Biochemist: Which surface does this minibinder cover? The target is a mitochondrial transcription termination factor family protein from Brassicaceae, possibly just one domain of it.

Target sequence: MGFDPTSSKFVRALTVTYRMSDKAREERISIYERLGFDVWPIFKKWPSCLTISEKNILNSVETFLGLGFTRDEFMMMVKHLPPCIGLPAETVKKKTEFLVKHMNWPLKVVASHPQVLGYNMEKRIIPRCNVITALMSKGLLRKGIELPSMSCVFSSTDQTFLNMYVRKHDKLVPELMAVFKGERVS

Starting binder, 65 residues: MKSKFEIMLEAVEDIISAINIAIVYLEQNGHNPEDDEIASILFSLLDEVSEIRKYLKEEVEKEKQ

Co-folded model of the target and the binder:
Amino acid sequence: MGFDPTSSKFVRALTVTYRMSDKAREERISIYERLGFDVWPIFKKWPSCLTISEKNILNSVETFLGLGFTRDEFMMMVKHLPPCIGLPAETVKKKTEFLVKHMNWPLKVVASHPQVLGYNMEKRIIPRCNVITALMSKGLLRKGIELPSMSCVFSSTDQTFLNMYVRKHDKLVPELMAVFKGERVS
Amino acid sequence: MKSKFEIMLEAVEDIISAINIAIVYLEQNGHNPEDDEIASILFSLLDEVSEIRKYLKEEVEKEKQ
């Protein structure tokens, strides 16, 4: 393996894969290879990739390609975030359609930030997007109509997001805190 | 030949990937990142490391000009 033998990650990789026979591991590796993946970098990041059933691997391929991701985009997303393979199809579809159709991020932008598909829809994605939409509708985002990066919106702590987008505008848009918390705003 | 900033950026990207993998794992196992103390710690780490990534990206971009 390519792990440092003294690291806790090495121990966890052994623990995760210990339940599988050598034959089962080889069969799973074969599935990824037939799909065009280089398995070693994926396994090194997320050893649990070998526990995903063939049915779920193939369903994941069909789901991402069906949403309009190119094969190259999907393979790059999995290379950078292997758990994409394990995300339920309904979850991937719901989040992708919201980000593209409701928020108008291009599909390529979602592909470059695949971790957003793993974030909580109701507690992180929707409330933060509603704050951004409210600010855009009032002309309060810096530099006009461009959406902020997904990293700034989704991959920050609540404190950082609040300071950047909510508390900065408290006087002009006092309802933003309620929007952020997911509370009804009339 | 990779610069020192490019080497550091690659290491930081690996750390960020690991943090996001852990967050996704918690979500897949029924944990809510926002309601779980572990998820809260992971998002705090993600926030701190993301600032380092931003700095390193700026330095790499300067080297290409």

Structural biologist: It covers a patch of helices and loops. Binder helix 1 lies against the target's H80 to L87 and Q115 to N120, while helix 2 meets Y119, K123, R124 and the stretch from S155 to T160. The structures and binding changes for all variants are computed predictions, not measurements.

Biochemist: Each step modifies the template, meaning the best design so far. Briefly, what does E34→K do to binding?

Structural biologist: It impairs predicted binding. Binder E34, on helix 2, rests against target K123 and near the like-charged D158. Lysine might relieve one repulsion only to create another with K123, but the variant has no reliable pose to check. The starting design remains the template.

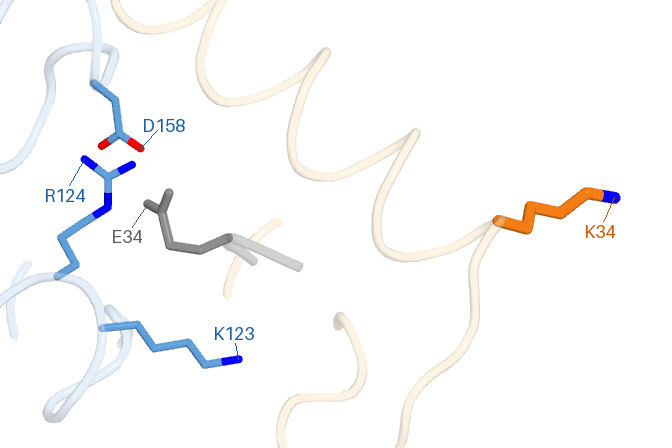
E34→K overlaid on the earlier pose, with the old side chain gray, the new one orange and target K123, R124 and D158 blue. In every panel, a dashed line is a polar contact in that particular model; a bond that most other predictions lack is treated as absent in the text.

Biochemist: Compare V24→I with the template: which binds more tightly?

Structural biologist: The variant, by prediction, so it becomes the template. Both side chains sit on helix 1 against target L81, P83 and G118, while binder I21 loses its contact with target P82. An extra methyl group may fill this nonpolar patch better, though the contacts show no clear cause.

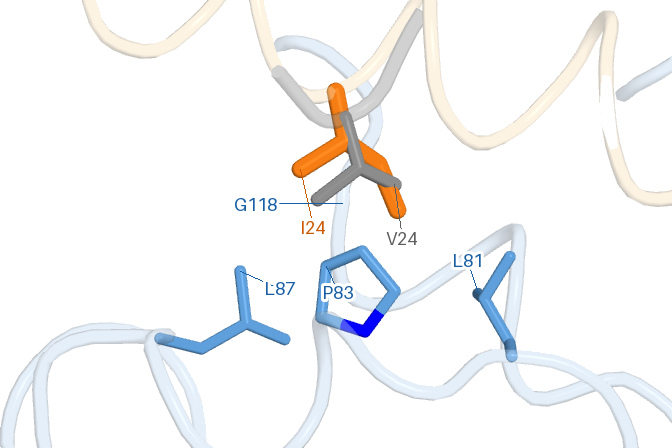
V24→I beside target L81, P83, L87 and G118.

Biochemist: Is F43→E worth synthesizing for tighter binding?

Structural biologist: No, it is predicted to bind far worse. Binder F43, on helix 2, nestles against target Y119, R124, S155 and T157, and with glutamate the binder cannot be placed reliably. A possible attraction to R124 apparently cannot replace the ring's broad packing surface.

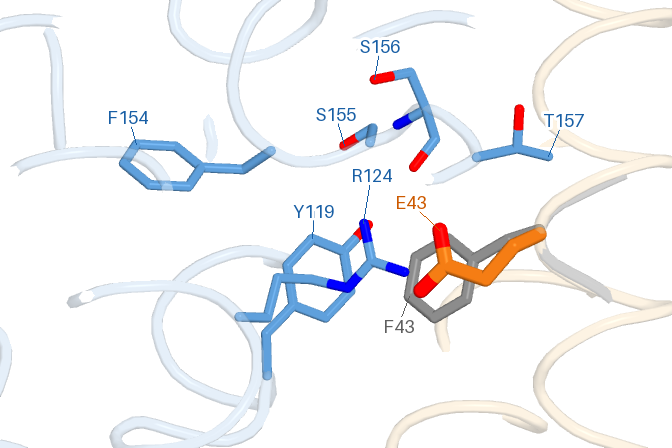
F43→E overlaid on the earlier pose, among target Y119, R124 and F154 to T157.

Biochemist: What about I21→E + F43→L?

Structural biologist: The pair greatly impairs modelled binding and leaves the pose uncertain. In the template, binder I21 on helix 1 touches target K45 and P83. Glutamate puts a charge into that packing, and leucine removes the aromatic ring beside target Y119. Either substitution could be responsible.

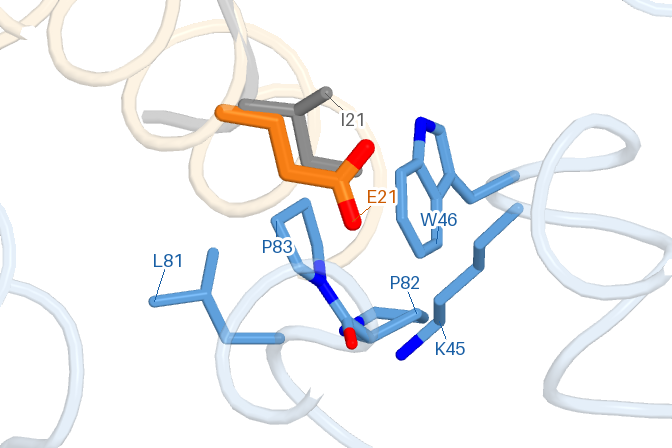
I21→E overlaid on the earlier pose, near target K45, W46 and L81 to P83.

Biochemist: Which binds more tightly, A39→K + D47→E or the template?

Structural biologist: The predictions favor the variant, and both helix 2 substitutions carry forward. Position 39 has no stable target contact before or after. Binder E47 keeps the aspartate's hydrogen bonds to target T160 and to the side chain and backbone of T157, while its packing moves from S156 and T157 to T157 and T160. Longer reach may suit these threonines, but neither substitution is tested alone.

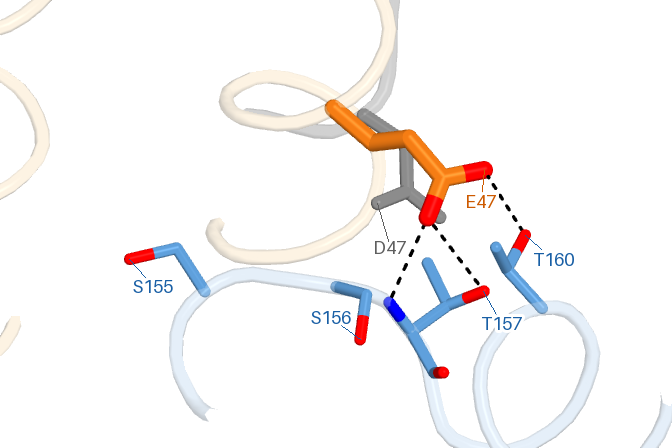
D47→E beside target S155, S156, T157 and T160.

Biochemist: Would D14→W + I23→Y be worth making?

Structural biologist: No, expected binding is far weaker, with no dependable pose. On the template's helix 1, D14 only grazes target K45, and I23 leans on target Y119. Either larger ring might crowd the interface, and I cannot separate their effects.

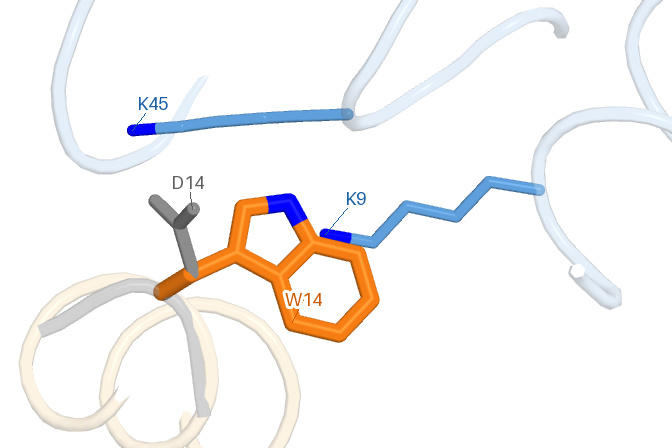
D14→W overlaid on the earlier pose, near target K9 and K45.

Biochemist: How does N20→F affect binding?

Structural biologist: It impairs it severely in the prediction. Binder N20, on helix 1, lies against target Q115 and hydrogen bonds to Y119. Phenylalanine is bulkier and cannot make that bond, which may be why no convincing arrangement emerges.

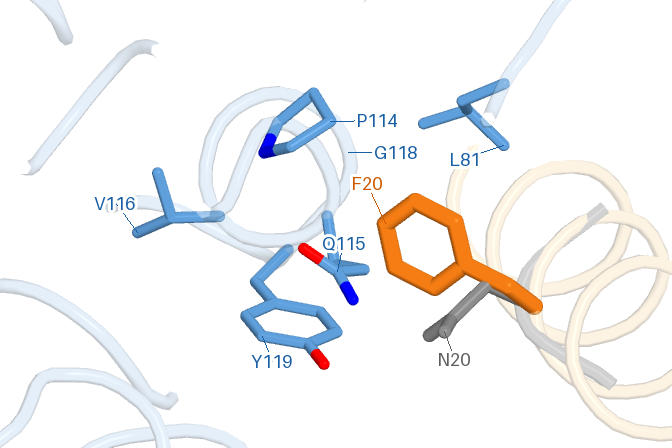
N20→F among target L81, Q115, G118 and Y119.

Biochemist: Between Q28→V and the template, which holds the target better?

Structural biologist: Neither; their predictions look equivalent. Binder Q28, on helix 1, hydrogen bonds to the backbone of target G86, whereas valine makes no lasting contact. That bond seems dispensable, but with nothing gained the template keeps Q28.

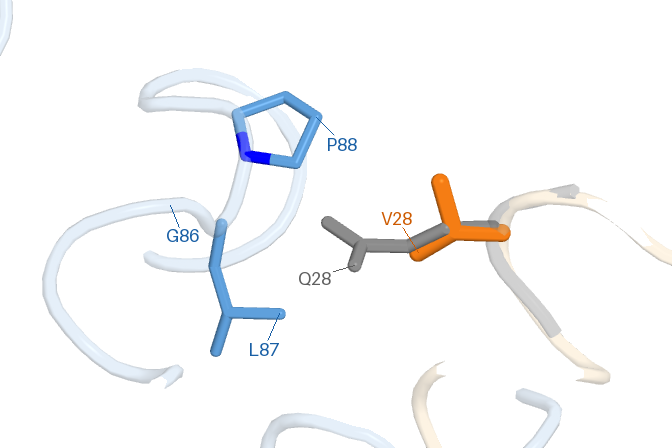
Q28→V beside target G86, L87 and P88.

Biochemist: If I want tighter binding, should I synthesize S44→V?

Structural biologist: No, it is computed to bind far worse, and its placement is unreliable. Binder S44, on helix 2, just brushes target T157, so the contacts hardly explain such a loss. Perhaps branched valine lacks room there.

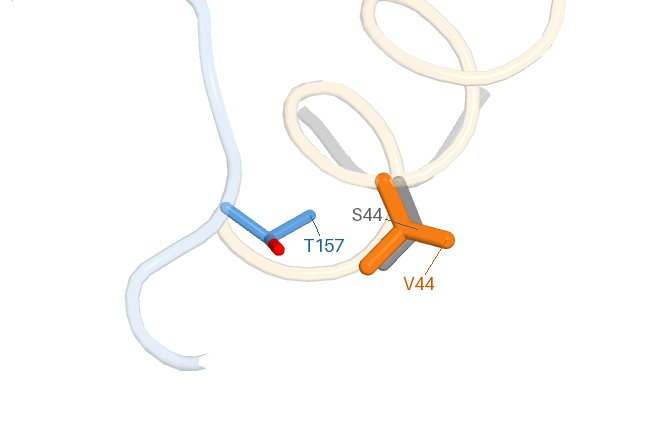
S44→V overlaid on the earlier pose, next to target T157.

Biochemist: And the effect of S17→A?

Structural biologist: Predicted binding falls sharply. Binder S17, on helix 1, hydrogen bonds to the backbone of target H80. Alanine lacks the hydroxyl, and the variant finds no trustworthy pose. Since alanine generally suits helices, the missing bond is the likelier cause.

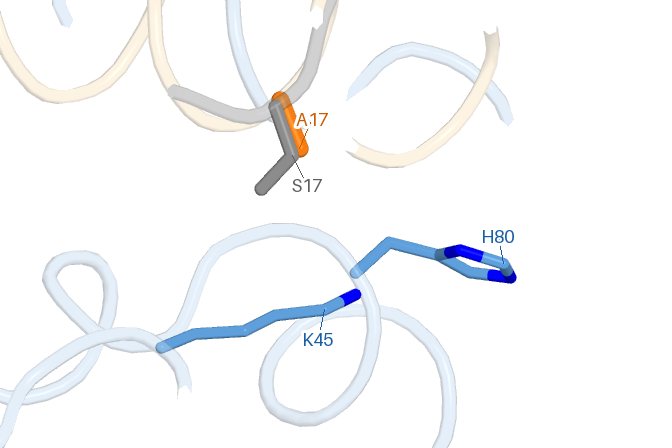
S17→A overlaid on the earlier pose, near target K45 and H80.

Biochemist: Set D36→N against the template: which is tighter?

Structural biologist: Neither, as modelled, so D36 stays. This binder aspartate on helix 2 forms a salt bridge with target K123, while neutral asparagine has no persistent contact. The bridge may add little in this geometry, as often happens when water competes for the charges.

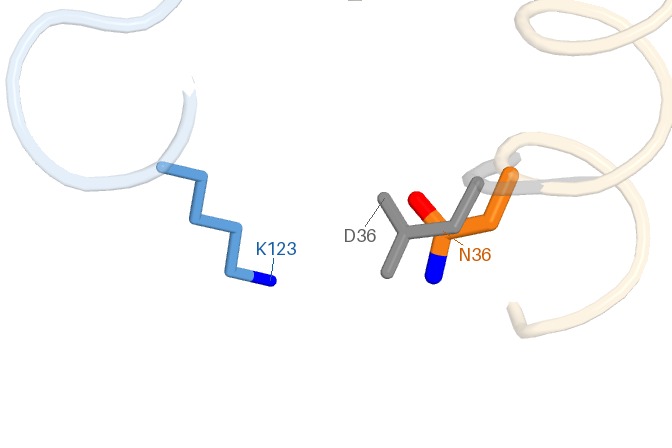
D36→N beside target K123.

Biochemist: Is the reversal I24→V worth synthesizing?

Structural biologist: Probably not; predicted binding looks unchanged, and I24 stays. Either residue touches target L81 and G118. With valine, binder I21 regains target P82, and binder D36 loses its bridge to target K123. Isoleucine's earlier advantage does not reappear, so it may depend on the surrounding sequence.

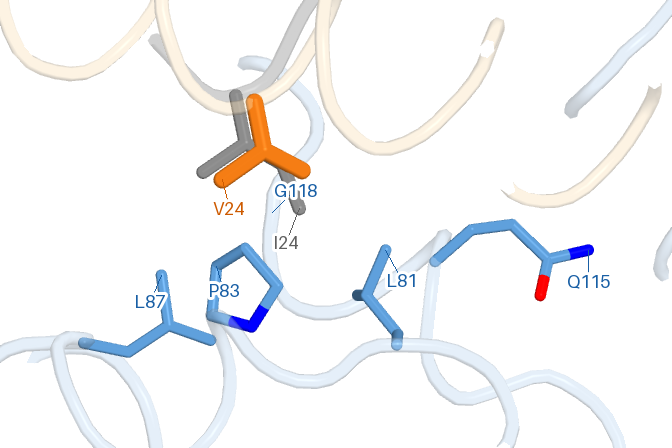
I24→V among target L81, P83, L87, Q115 and G118.

Biochemist: In short, what does N20→K do?

Structural biologist: It strongly impairs computed binding. Lysine still touches target Q115 but loses the hydrogen bond to Y119. The binder also shifts, and its S17 no longer bonds to target H80. Taken with phenylalanine, this suggests the site needs asparagine's compact polar amide.

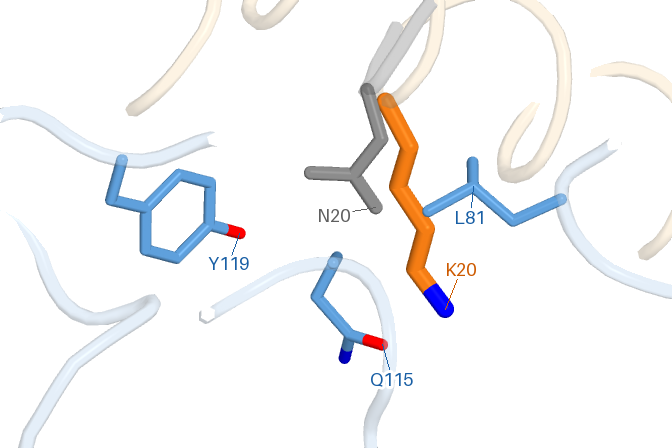
N20→K beside target L81, Q115 and Y119.

Biochemist: Which is the tighter binder, Q28→L + F43→V or the template?

Structural biologist: The template, by a wide predicted margin. The variant has no settled pose, and it lacks both the amide that bonds to target G86 and the ring that meets target Y119, R124 and S155. Earlier single substitutions point toward position 43, although leucine at 28 is not examined alone.

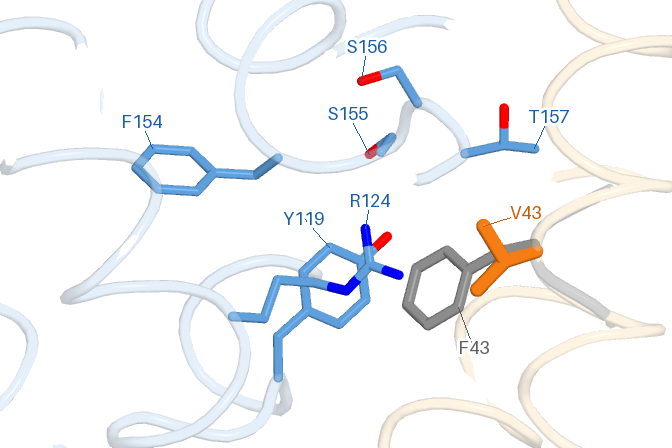
F43→V overlaid on the earlier pose, among target Y119, R124 and F154 to T157.

Biochemist: Does F43→D merit synthesis?

Structural biologist: No, it is expected to bind far worse and cannot be positioned with confidence. Aspartate is short and charged, so it probably cannot cover target Y119, R124 and S155 as the ring does. That agrees with the glutamate result.

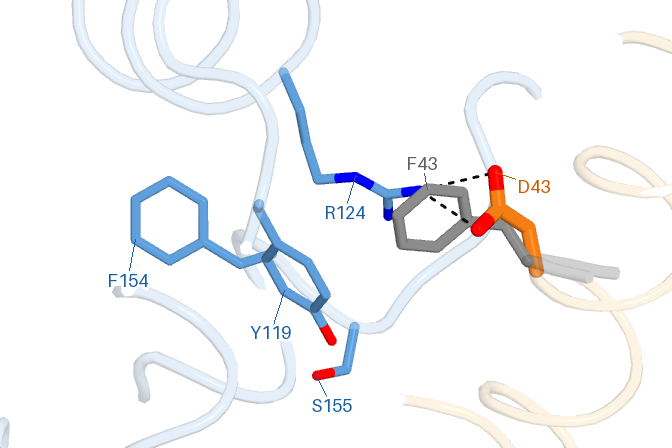
F43→D beside target Y119, R124, F154 and S155.

Biochemist: What happens to binding with I23→W?

Structural biologist: It drops steeply in the prediction. Binder I23 sits against target Y119, and tryptophan yields no credible pose. Both variants with an aromatic residue here fare badly, suggesting limited space, though the tyrosine comes with another substitution.

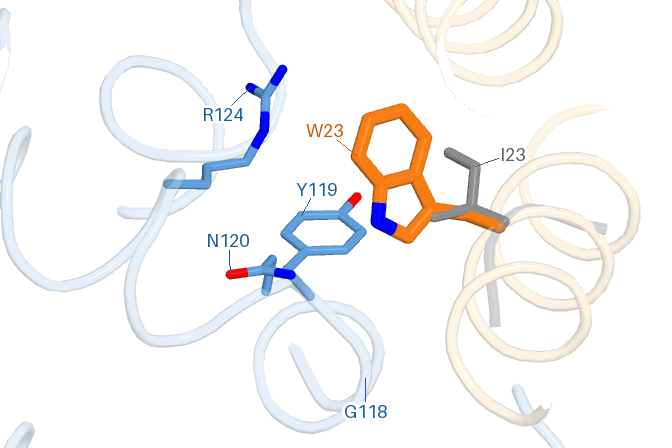
I23→W overlaid on the earlier pose, near target G118, Y119, N120 and R124.

Biochemist: Compare D36→E with the template: which binds more tightly?

Structural biologist: The variant is predicted to, and it becomes the template. Glutamate keeps the salt bridge to target K123, and elsewhere binder D14 gains one with target K45. Since removing the charge at 36 makes little difference, the benefit may come from extra length letting the binder settle into both pairings.

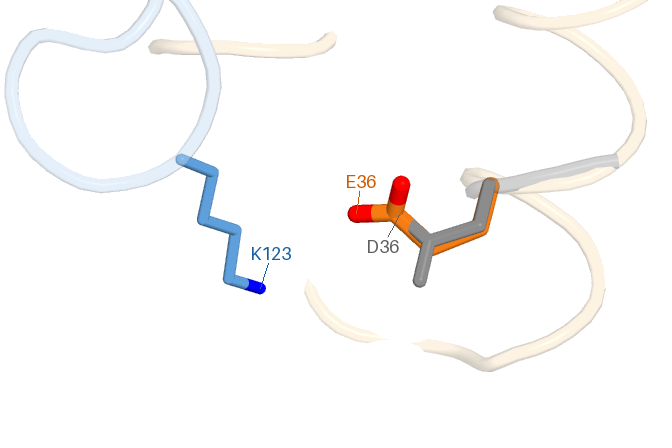
D36→E beside target K123, with the old binder overlaid on the new pose.

Biochemist: Is E47→R worth making for tighter binding?

Structural biologist: No, modelled binding is far worse, so E47 stays. Its carboxylate accepts hydrogen bonds from target T157 and T160. Arginine is a longer, positive donor that presumably cannot fill that role, and the variant's pose is uncertain.

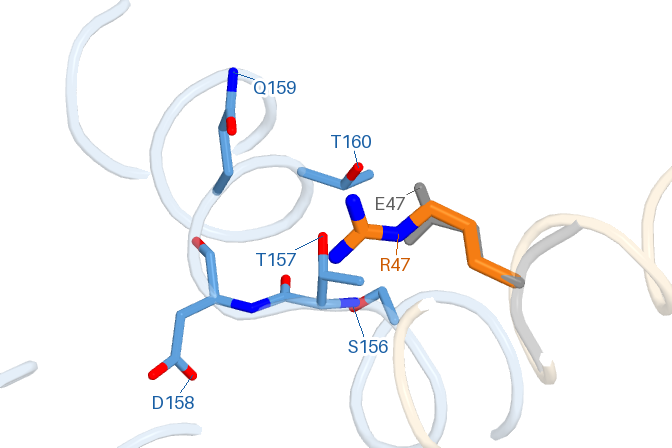
E47→R overlaid on the earlier pose, along target S156 to T160.

Biochemist: Which design is best overall?

Structural biologist: The one carrying V24→I + D36→E + A39→K + D47→E. Its predicted binding is far better than the starting design's, and its interface is modelled with confidence.

Final sequence: MKSKFEIMLEAVEDIISAINIAIIYLEQNGHNPEDEEIKSILFSLLEEVSEIRKYLKEEVEKEKQ

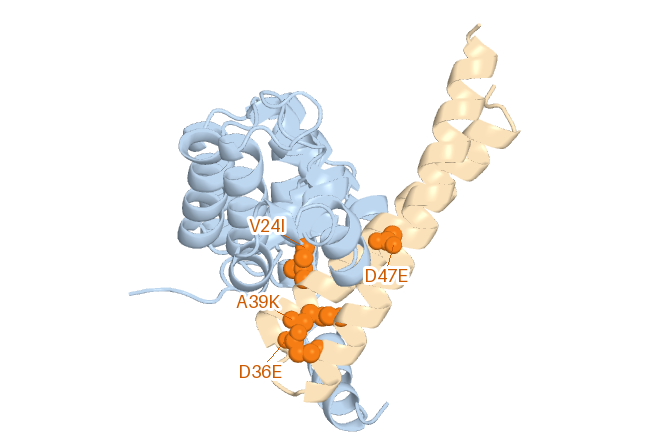
The whole final complex, with the target pale blue, the binder pale orange and side chains that differ from the start as orange spheres.

Biochemist: So what does this target want from a binder?

Structural biologist: On binder helix 1, the predictions favor compact hydrogen-bonding residues: S17 for the backbone of target H80, and N20 for target Y119. Around them they favor aliphatic packing, with I23 on target Y119 and isoleucine or valine at 24 on target L81 and G118. Binder I21 covers target K45 and P83, though its contribution is never isolated, and the hydrogen bond from binder Q28 appears optional.

On helix 2, they favor the ring of F43 against target Y119, R124 and S155, an acid at 47 for target T157 and T160, and glutamate at 36 for target K123. Binder D14 pairs with target K45 in the final model. Binder E27 and L46 meet target N120 and S155 respectively, but their preferences remain untested.

The predictions argue against positive charge at binder positions 20, 34 and 47, large rings at 20 and 23, acids at 43, valine at 44 and removing the hydroxyl at 17. The favored substitutions at the interface all keep a side chain's chemistry and enlarge it by a single carbon.